# Replacements in a minibinder against a nucleotidyltransferase family protein

The target is a nucleotidyltransferase family protein from an Acidobacteriota bacterium.

Target sequence: MPSPGAVLKRQLFQIVDALNELQLPYMVIGAFALAAWGRPRATLDIDFMIQTTTVPEALSNRLEELGFHFDEMWNRYNPMVRDFHRRFRSGRTPVDVMLRRDEHDAAAFARRRKKRFNERYLWFPSAEDLLLQKLKVGRPQDLVDAESIVSRMRGKMDRRYLAHWANRLGIRAELAHVLR

Starting binder: MVEVSERRARKFKNWLRKQGIDPGNITYEELLEEVEKTLEREDFYSSSTVAFLRSLQRELKRVLKQ

Co-folded model of the target and the binder:
Amino acid sequence: MPSPGAVLKRQLFQIVDALNELQLPYMVIGAFALAAWGRPRATLDIDFMIQTTTVPEALSNRLEELGFHFDEMWNRYNPMVRDFHRRFRSGRTPVDVMLRRDEHDAAAFARRRKKRFNERYLWFPSAEDLLLQKLKVGRPQDLVDAESIVSRMRGKMDRRYLAHWANRLGIRAELAHVLR
Amino acid sequence: MVEVSERRARKFKNWLRKQGIDPGNITYEELLEEVEKTLEREDFYSSSTVAFLRSLQRELKRVLKQ
Repeated sequence: MPSPGAVLKRQLFQIVDALNELQLPYMVIGAFALAAWGRPRATLDIDFMIQTTTVPEALSNRLEELGFHFDEMWNRYNPMVRDFHRRFRSGRTPVDVMLRRDEHDAAAFARRRKKRFNERYLWFPSAEDLLLQKLKVGRPQDLVDAESIVSRMRGKMDRRYLAHWANRLGIRAELAHVLR
Repeated sequence: MVEVSERRARKFKNWLRKQGIDPGNITYEELLEEVEKTLEREDFYSSSTVAFLRSLQRELKRVLKQ
């Protein structure tokens, strides 16, 4: 029997294959991106960003074919973000499609990194941009994740880039705290 | 440049209306209070929603000089 983690990774690869076939630039974000830049941890979600400002119909159709159905209830109950966050679901697995909507998202997308993940190469945010994404949310787990990125990257991050975006995003105190 | 995003404020006000709260002539102080009440229940919301709410909170606090 495959482990829950093995099933989730297989689902991630199915989605990435669809994105590649559609020639849609993307990056895998959230907890899977911690495998690239921080301390890996278990997750139940698949999170990725695409370069477009809407979910292309072709992508929606491919997600449906793979068994990931638009989660109408969740999207109805999350109206503040529905213009840039679309949730799909396969059983208990949420798939979160993030759209490029703000200046930091655009900057993060332009700086995405191609990294080996298992036997594949996937696109991820830079370490700096993953750190900023975690600080933007700022829940306790996001701060733990942020600290793990700082610990692993040990002065290998662009401090000037971080300071610029922390100022623009209003998270200077949060950044200073984790960089201590 | 400390300003409140009109788009963010509008989207949150629309959400308040759906919750049965008329934002009418709501002041920035009152809007901040509603954002903070909403954030008390952050466990109910997606990370993107929490990030949205915290961005609005930060903007309001800076304009109100808190």

Every structure here is predicted, and every verdict on binding is computed from those structures rather than measured.

## Serine 48 to aspartate

Ser48, in the binder's third helix, rests against the target's Val81 and His85 and hydrogen-bonds to the histidine. With aspartate here, the variant is predicted to bind far worse than the starting design, which remains the current lead. No reliable complex emerges, perhaps because burying a charge in this partly nonpolar spot is costly.

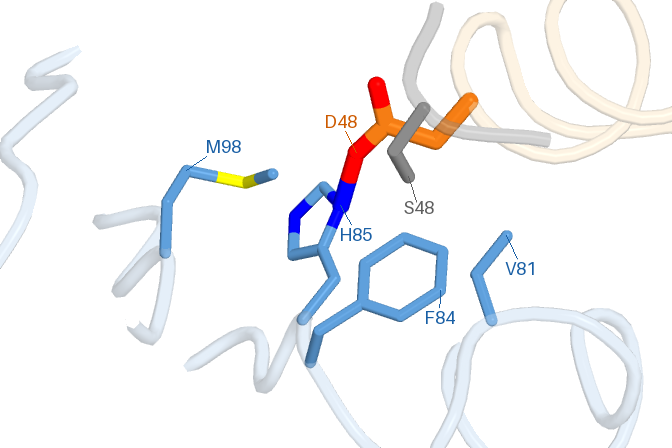
Serine 48 to aspartate, with the old side chain gray, the new one orange, and target residues Val81, Phe84, His85 and Met98 blue. Each close-up shows one of several predicted models, with close polar atoms joined by dashes; the discussion ignores those that don't recur across predictions.

## Serine 48 to isoleucine, alanine 51 to histidine

This variant changes Ser48 again, along with Ala51, which lies against the target's Val137. It comes out far behind in the prediction, with no dependable placement. Isoleucine cannot keep the hydrogen bond to His85 and histidine may crowd Val137, but their effects cannot be separated.

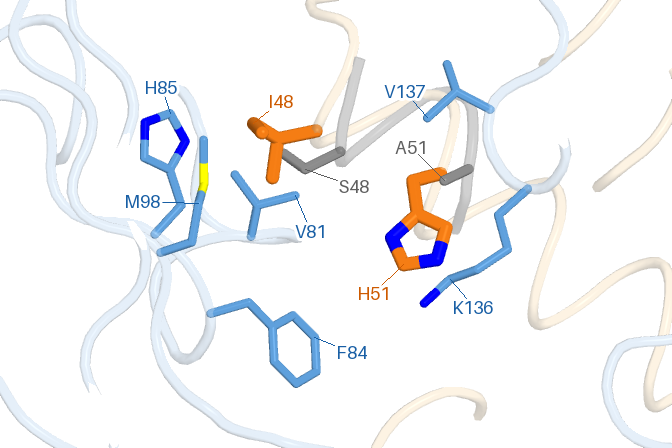
Serine 48 to isoleucine and alanine 51 to histidine, with target residues Val81, His85 and Val137.

## Arginine 54 to threonine

Arg54, also in the third helix, only grazes the target's Lys136, Val137 and Gly138. Threonine makes a poorer predicted binder. Thr54 and the binder's Arg58 both gain hydrogen bonds to the Lys136 backbone, while Ser48 loses touch with Val81. These contacts do not clearly explain the decline.

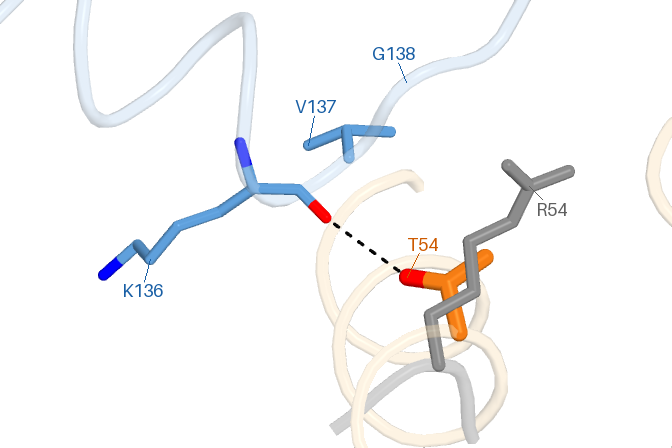
Arginine 54 to threonine, beside target residues Lys136, Val137 and Gly138.

## Valine 50 to alanine, arginine 54 to leucine

The binder's Val50 sits against the target's Val137 and Arg139, a helical turn from the lightly engaged Arg54. Replacing both is predicted to make binding far worse, and the pose becomes uncertain. Alanine offers less nonpolar surface and leucine removes a charge, so either could contribute.

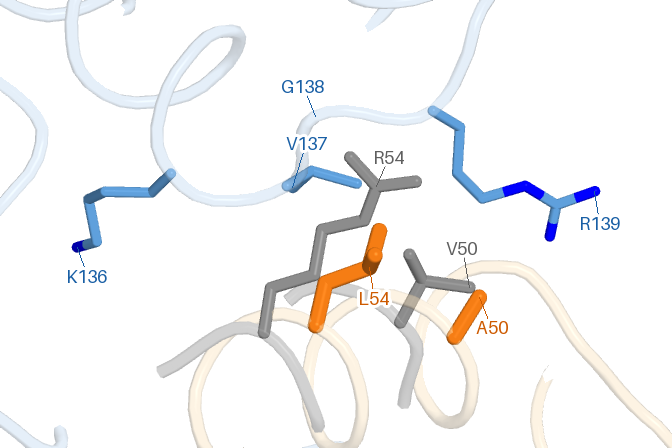
Valine 50 to alanine and arginine 54 to leucine, with target residues Lys136 through Arg139.

## Arginine 58 to glutamate, arginine 62 to tyrosine

Farther along the helix, Arg58 lies over the target's Gly170 and forms a salt bridge with Glu174, while Arg62 brushes Asn167 and Gly170. The variant falls far behind in the prediction and has no trustworthy pose. Glutamate could turn attraction to Glu174 into repulsion, though the tyrosine's share is unknown.

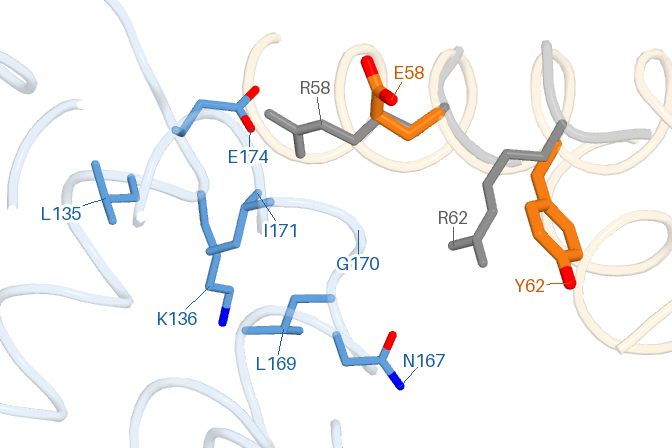
Arginine 58 to glutamate and arginine 62 to tyrosine, laid onto the earlier pose near target residues Asn167, Gly170 and Glu174.

## Serine 46 to leucine, serine 47 to tyrosine

Ser46, in the loop before the third helix, touches the target's Trp74, and Ser47 touches Val137. Predicted binding stays about level, so the current lead stands. Leu46 still meets Trp74 and Tyr47 also reaches Met98, but the binder's Thr49 loses its hydrogen bond to Asn78 and Ala51 leaves Val137. Gains and losses appear to cancel.

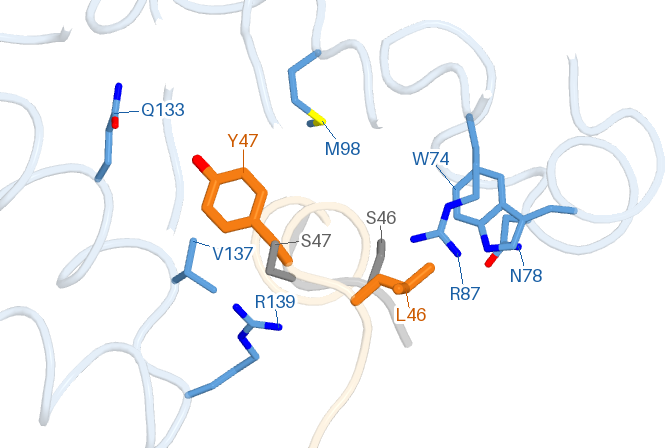
Serine 46 to leucine and serine 47 to tyrosine, with target residues Trp74, Met98 and Val137.

## Arginine 54 to leucine

Here leucine alone replaces the arginine that skims target residues 136 to 138. The result is a far poorer predicted binder with no settled pose, so this replacement could by itself account for the earlier result with alanine 50. Arginine's long polar side chain may matter more than its faint contacts suggest.

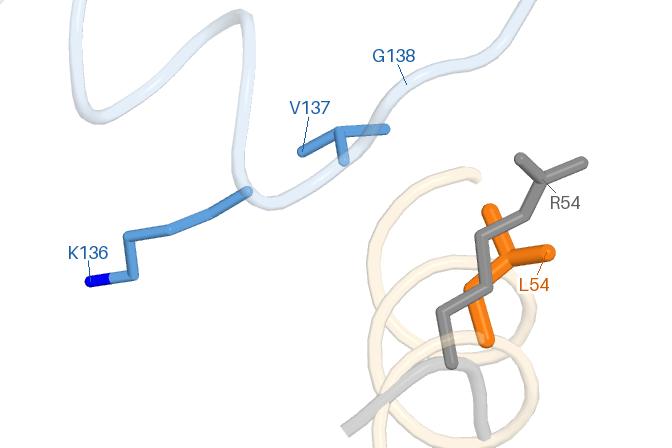
Arginine 54 to leucine, beside target residues Lys136, Val137 and Gly138.

## Arginine 58 to leucine

Leucine takes the place of the binder arginine that covers Gly170 and pairs with Glu174. The variant is predicted to bind worse, and its placement is unreliable. Leucine can neither form a salt bridge nor donate side-chain hydrogen bonds, a plausible reason for the decline.

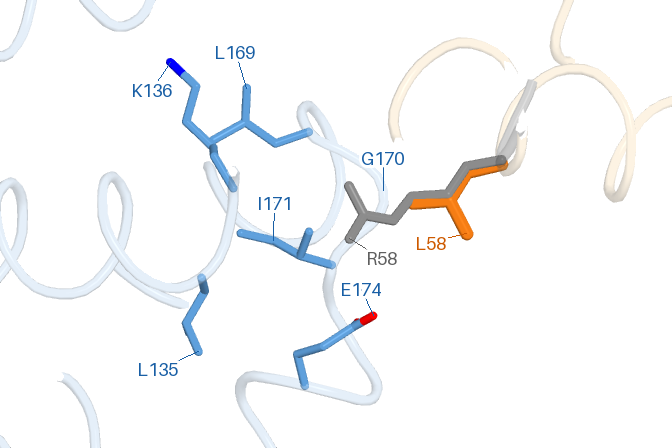
Arginine 58 to leucine, with target residues Lys136, Gly170 and Glu174.

## Lysine 18 to phenylalanine, arginine 54 to glutamate

Lys18, in the binder's first helix, sits near the like-charged Arg82 of the target, and Arg54 lies loosely beside residues 136 to 138. This pair comes out far behind in the prediction, without a credible complex. Any relief of repulsion at position 18 is insufficient. The decline fits the other losses of Arg54, although phenylalanine may share responsibility.

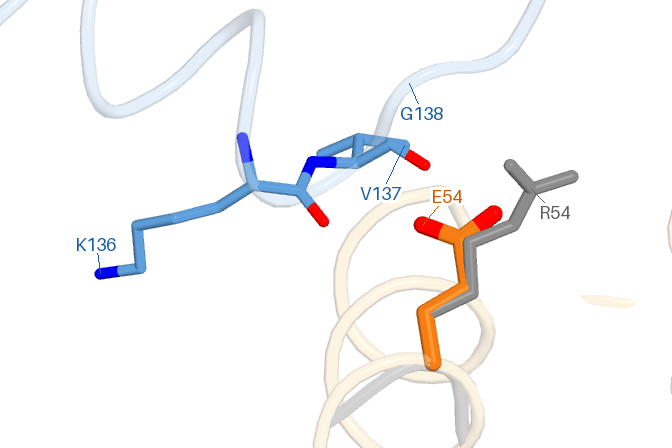
Arginine 54 to glutamate, laid onto the earlier pose beside target residues Lys136, Val137 and Gly138.

## Serine 47 to tryptophan, arginine 54 to tyrosine

Aromatic rings replace Ser47, which touches the target's Val137, and Arg54, which grazes the same stretch. The variant is a poorer predicted binder. Trp47 spreads across His85, Met98, Val137 and Arg139, but Tyr54 makes little contact. The binder's Val50 leaves Val137 and Arg58 loses its salt bridge, so extra packing in one place may come at the expense of fit in another.

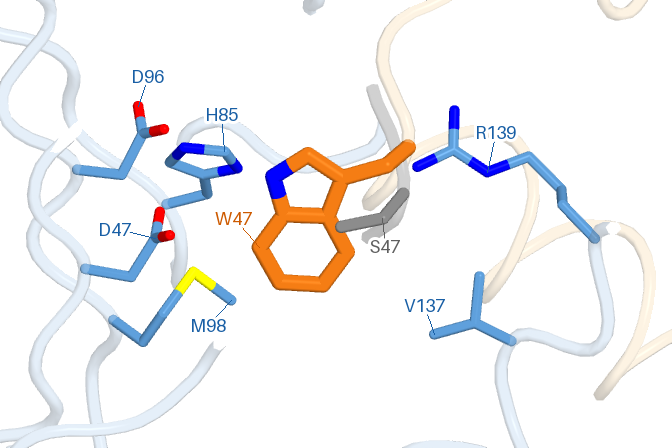
Serine 47 to tryptophan, with target residues His85, Met98, Val137 and Arg139.

## Serine 46 to threonine, serine 48 to threonine

Each replacement adds a methyl group, to the binder serine beside Trp74 and to the one beside Val81 and His85. The prediction is essentially unchanged, and neither is kept. Thr46 also reaches His85, while Thr48 keeps its hydrogen bond and adds Phe84 and Met98. Retaining a small, neutral hydroxyl side chain may be why position 48 tolerates this change.

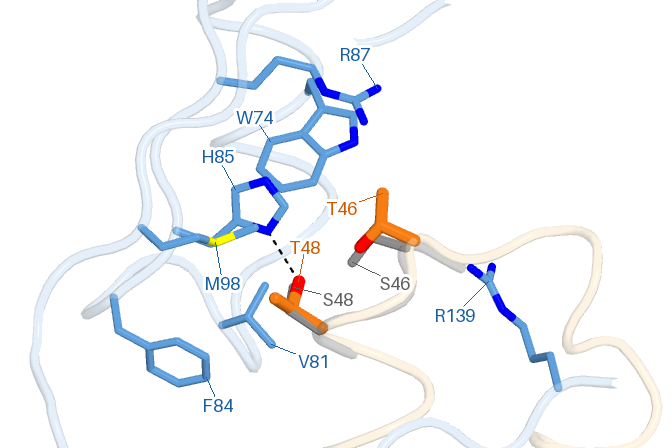
Serines 46 and 48 to threonine, with target residues Trp74, Val81, Phe84, His85 and Met98.

## Valine 50 to aspartate, arginine 58 to isoleucine

The binder's Val50 contacts Val137 and Arg139, and its Arg58 contacts Gly170 and Glu174. With both replaced, predicted binding is far worse and no convincing pose is found. A charge against nonpolar Val137 and the loss of the salt bridge are both possible causes.

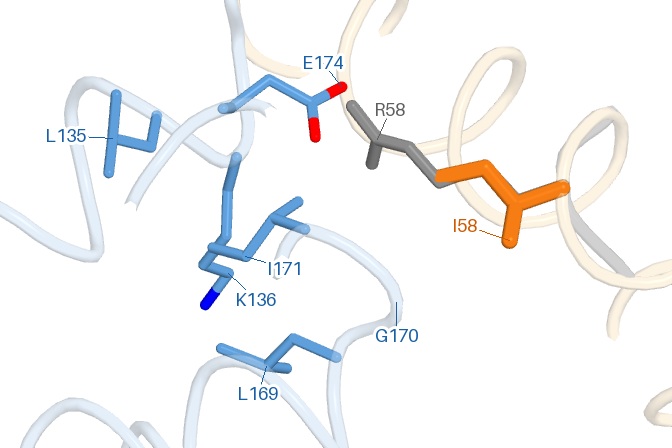
Arginine 58 to isoleucine, laid onto the earlier pose near target residues Gly170, Ile171 and Glu174.

## Alanine 51 to glutamate, phenylalanine 52 to leucine

These neighbors in the third helix touch different target patches, Ala51 at Val137 and Phe52 at Met80. The variant comes out far ahead in the prediction and becomes the current lead, carrying both replacements forward.

Glu51 forms salt bridges with the target's Arg101 and Lys136 while still resting on Val137, and Leu52 settles against Phe84. Elsewhere on the binder, Thr49 meets Met80 as Lys11 leaves it, and Arg58 and Arg62 hydrogen-bond to the backbone of Lys136 and Asn167, respectively. Charge pairing and a better nonpolar fit may both help, but neither replacement can be credited alone.

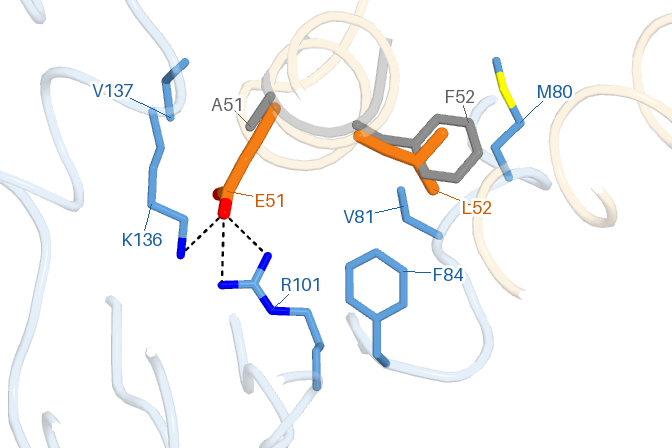
Alanine 51 to glutamate and phenylalanine 52 to leucine, with target residues Met80, Phe84, Arg101, Lys136 and Val137.

## Phenylalanine 12 to leucine, glutamate 42 to aspartate

In the current lead, Phe12 of the first helix only brushes the target's Met80, and the loop residue Glu42 lightly touches Arg139 and Pro140. Shortening both gives a far poorer predicted binder with an uncertain pose. Such faint contacts do not explain the result, though an effect on the binder's own fold is possible.

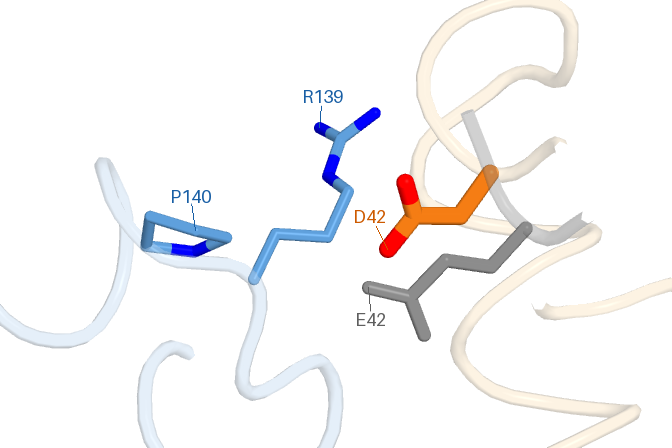
Glutamate 42 to aspartate, beside target residues Arg139 and Pro140.

## Glutamate 51 to glycine, arginine 58 to lysine

The binder's Glu51 pairs with Arg101 and Lys136. Its Arg58 now hydrogen-bonds to the backbone of Leu135 and Lys136, lies on Gly170 and Ile171, and pairs with Glu174. This variant is predicted to bind far worse. Gly51 makes no salt bridges and may loosen the helix, while Lys58 keeps Glu174 but loses the backbone hydrogen bonds. Either loss could matter, and preserving the positive charge does not rescue the pair.

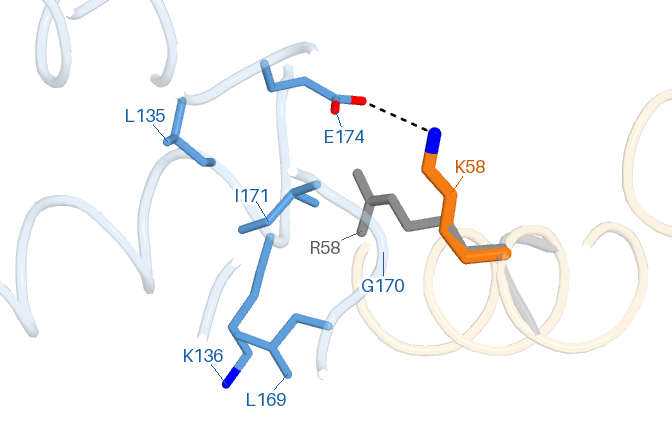
Arginine 58 to lysine, with target residues Leu135, Lys136, Gly170, Ile171 and Glu174.

## Lysine 11 to glycine

Lys11, in the first helix, forms a salt bridge with the target's Asp83. The glycine variant is a better predicted binder and becomes the current lead. Gly11 itself hardly touches Pro79 and Met80, but the binder's Arg7 now lies against Thr53 and Phe84 and hydrogen-bonds to the Asp83 backbone. Removing the side chain may let this helix seat more closely, outweighing the lost salt bridge and lost contacts such as that of Ser46 with Trp74.

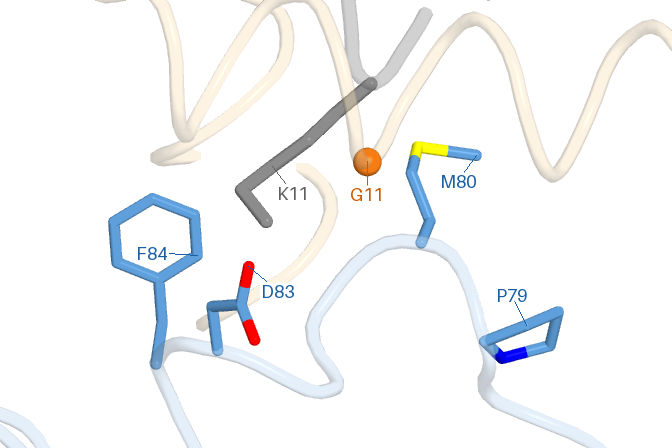
Lysine 11 to glycine, with target residues Pro79, Met80, Asp83 and Phe84.

## Arginine 8 to lysine

The binder's Arg8 rests on the target's Phe84 and pairs with Asp102, near the like-charged Lys136. Lysine comes out behind in the prediction. It keeps the Phe84 contact but loses the salt bridge, suggesting that arginine's longer reach and broad charged tip serve both partners better.

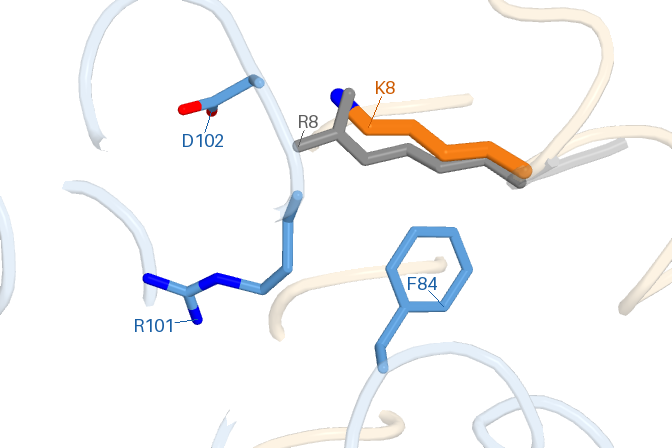
Arginine 8 to lysine, with target residues Phe84, Arg101 and Asp102.

## Arginine 7 to glutamate, arginine 58 to methionine

The binder's Arg7 touches Thr53 and Phe84 and hydrogen-bonds to the backbone of Asp83 and Arg100. Its Arg58 bonds to the Lys136 backbone and covers Gly170 and Ile171. Replacing both is predicted to make binding far worse, leaving no reliable complex. Neither new side chain can donate those hydrogen bonds, though their separate costs are unknown.

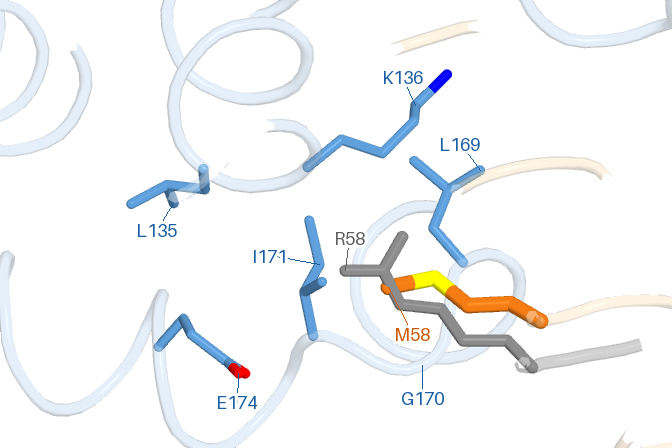
Arginine 58 to methionine, with target residues Lys136, Gly170 and Ile171.

## The resulting design

The best design overall carries lysine 11 to glycine, alanine 51 to glutamate and phenylalanine 52 to leucine. It is predicted to bind far better than the start, with a confidently modelled interface.

Final binder: MVEVSERRARGFKNWLRKQGIDPGNITYEELLEEVEKTLEREDFYSSSTVELLRSLQRELKRVLKQ

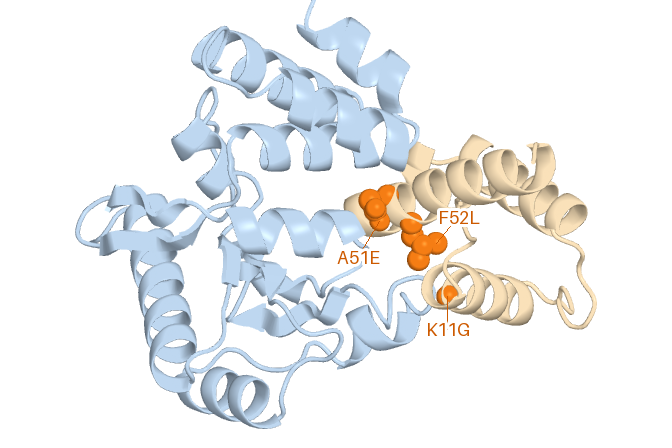
The whole final complex, with the target pale blue, the binder pale orange and the side chains that differ from the start as orange spheres.

## What the predictions favor

The predictions favor a nonpolar center, with the binder's Phe12, Trp15, Thr49 and Leu53 against the target's Met80, Leu52 against Val81 and Phe84, and Val50 against Val137. Glu51, which pairs with Lys136, is favored in combination with Leu52. Position 48 suits a small hydroxyl side chain that can bond to His85, and position 11 does better with glycine than lysine.

Around this center, the predictions favor arginines on the binder. Arg8 reaches Asp102, while Arg7, Arg54, Arg58 and Arg62 hydrogen-bond to the target's backbone, Arg54 doing so at Val137 and Gly138 in the final model. Single replacements support keeping Arg8, Arg54 and Arg58, whereas the evidence for Arg7 and Arg62 is less direct.

The predictions argue against aspartate at 48, leucine at 54 or 58, and even the conservative lysine at 8. Larger side chains at 46 and 47 add contact but bring no predicted gain in the combinations tried.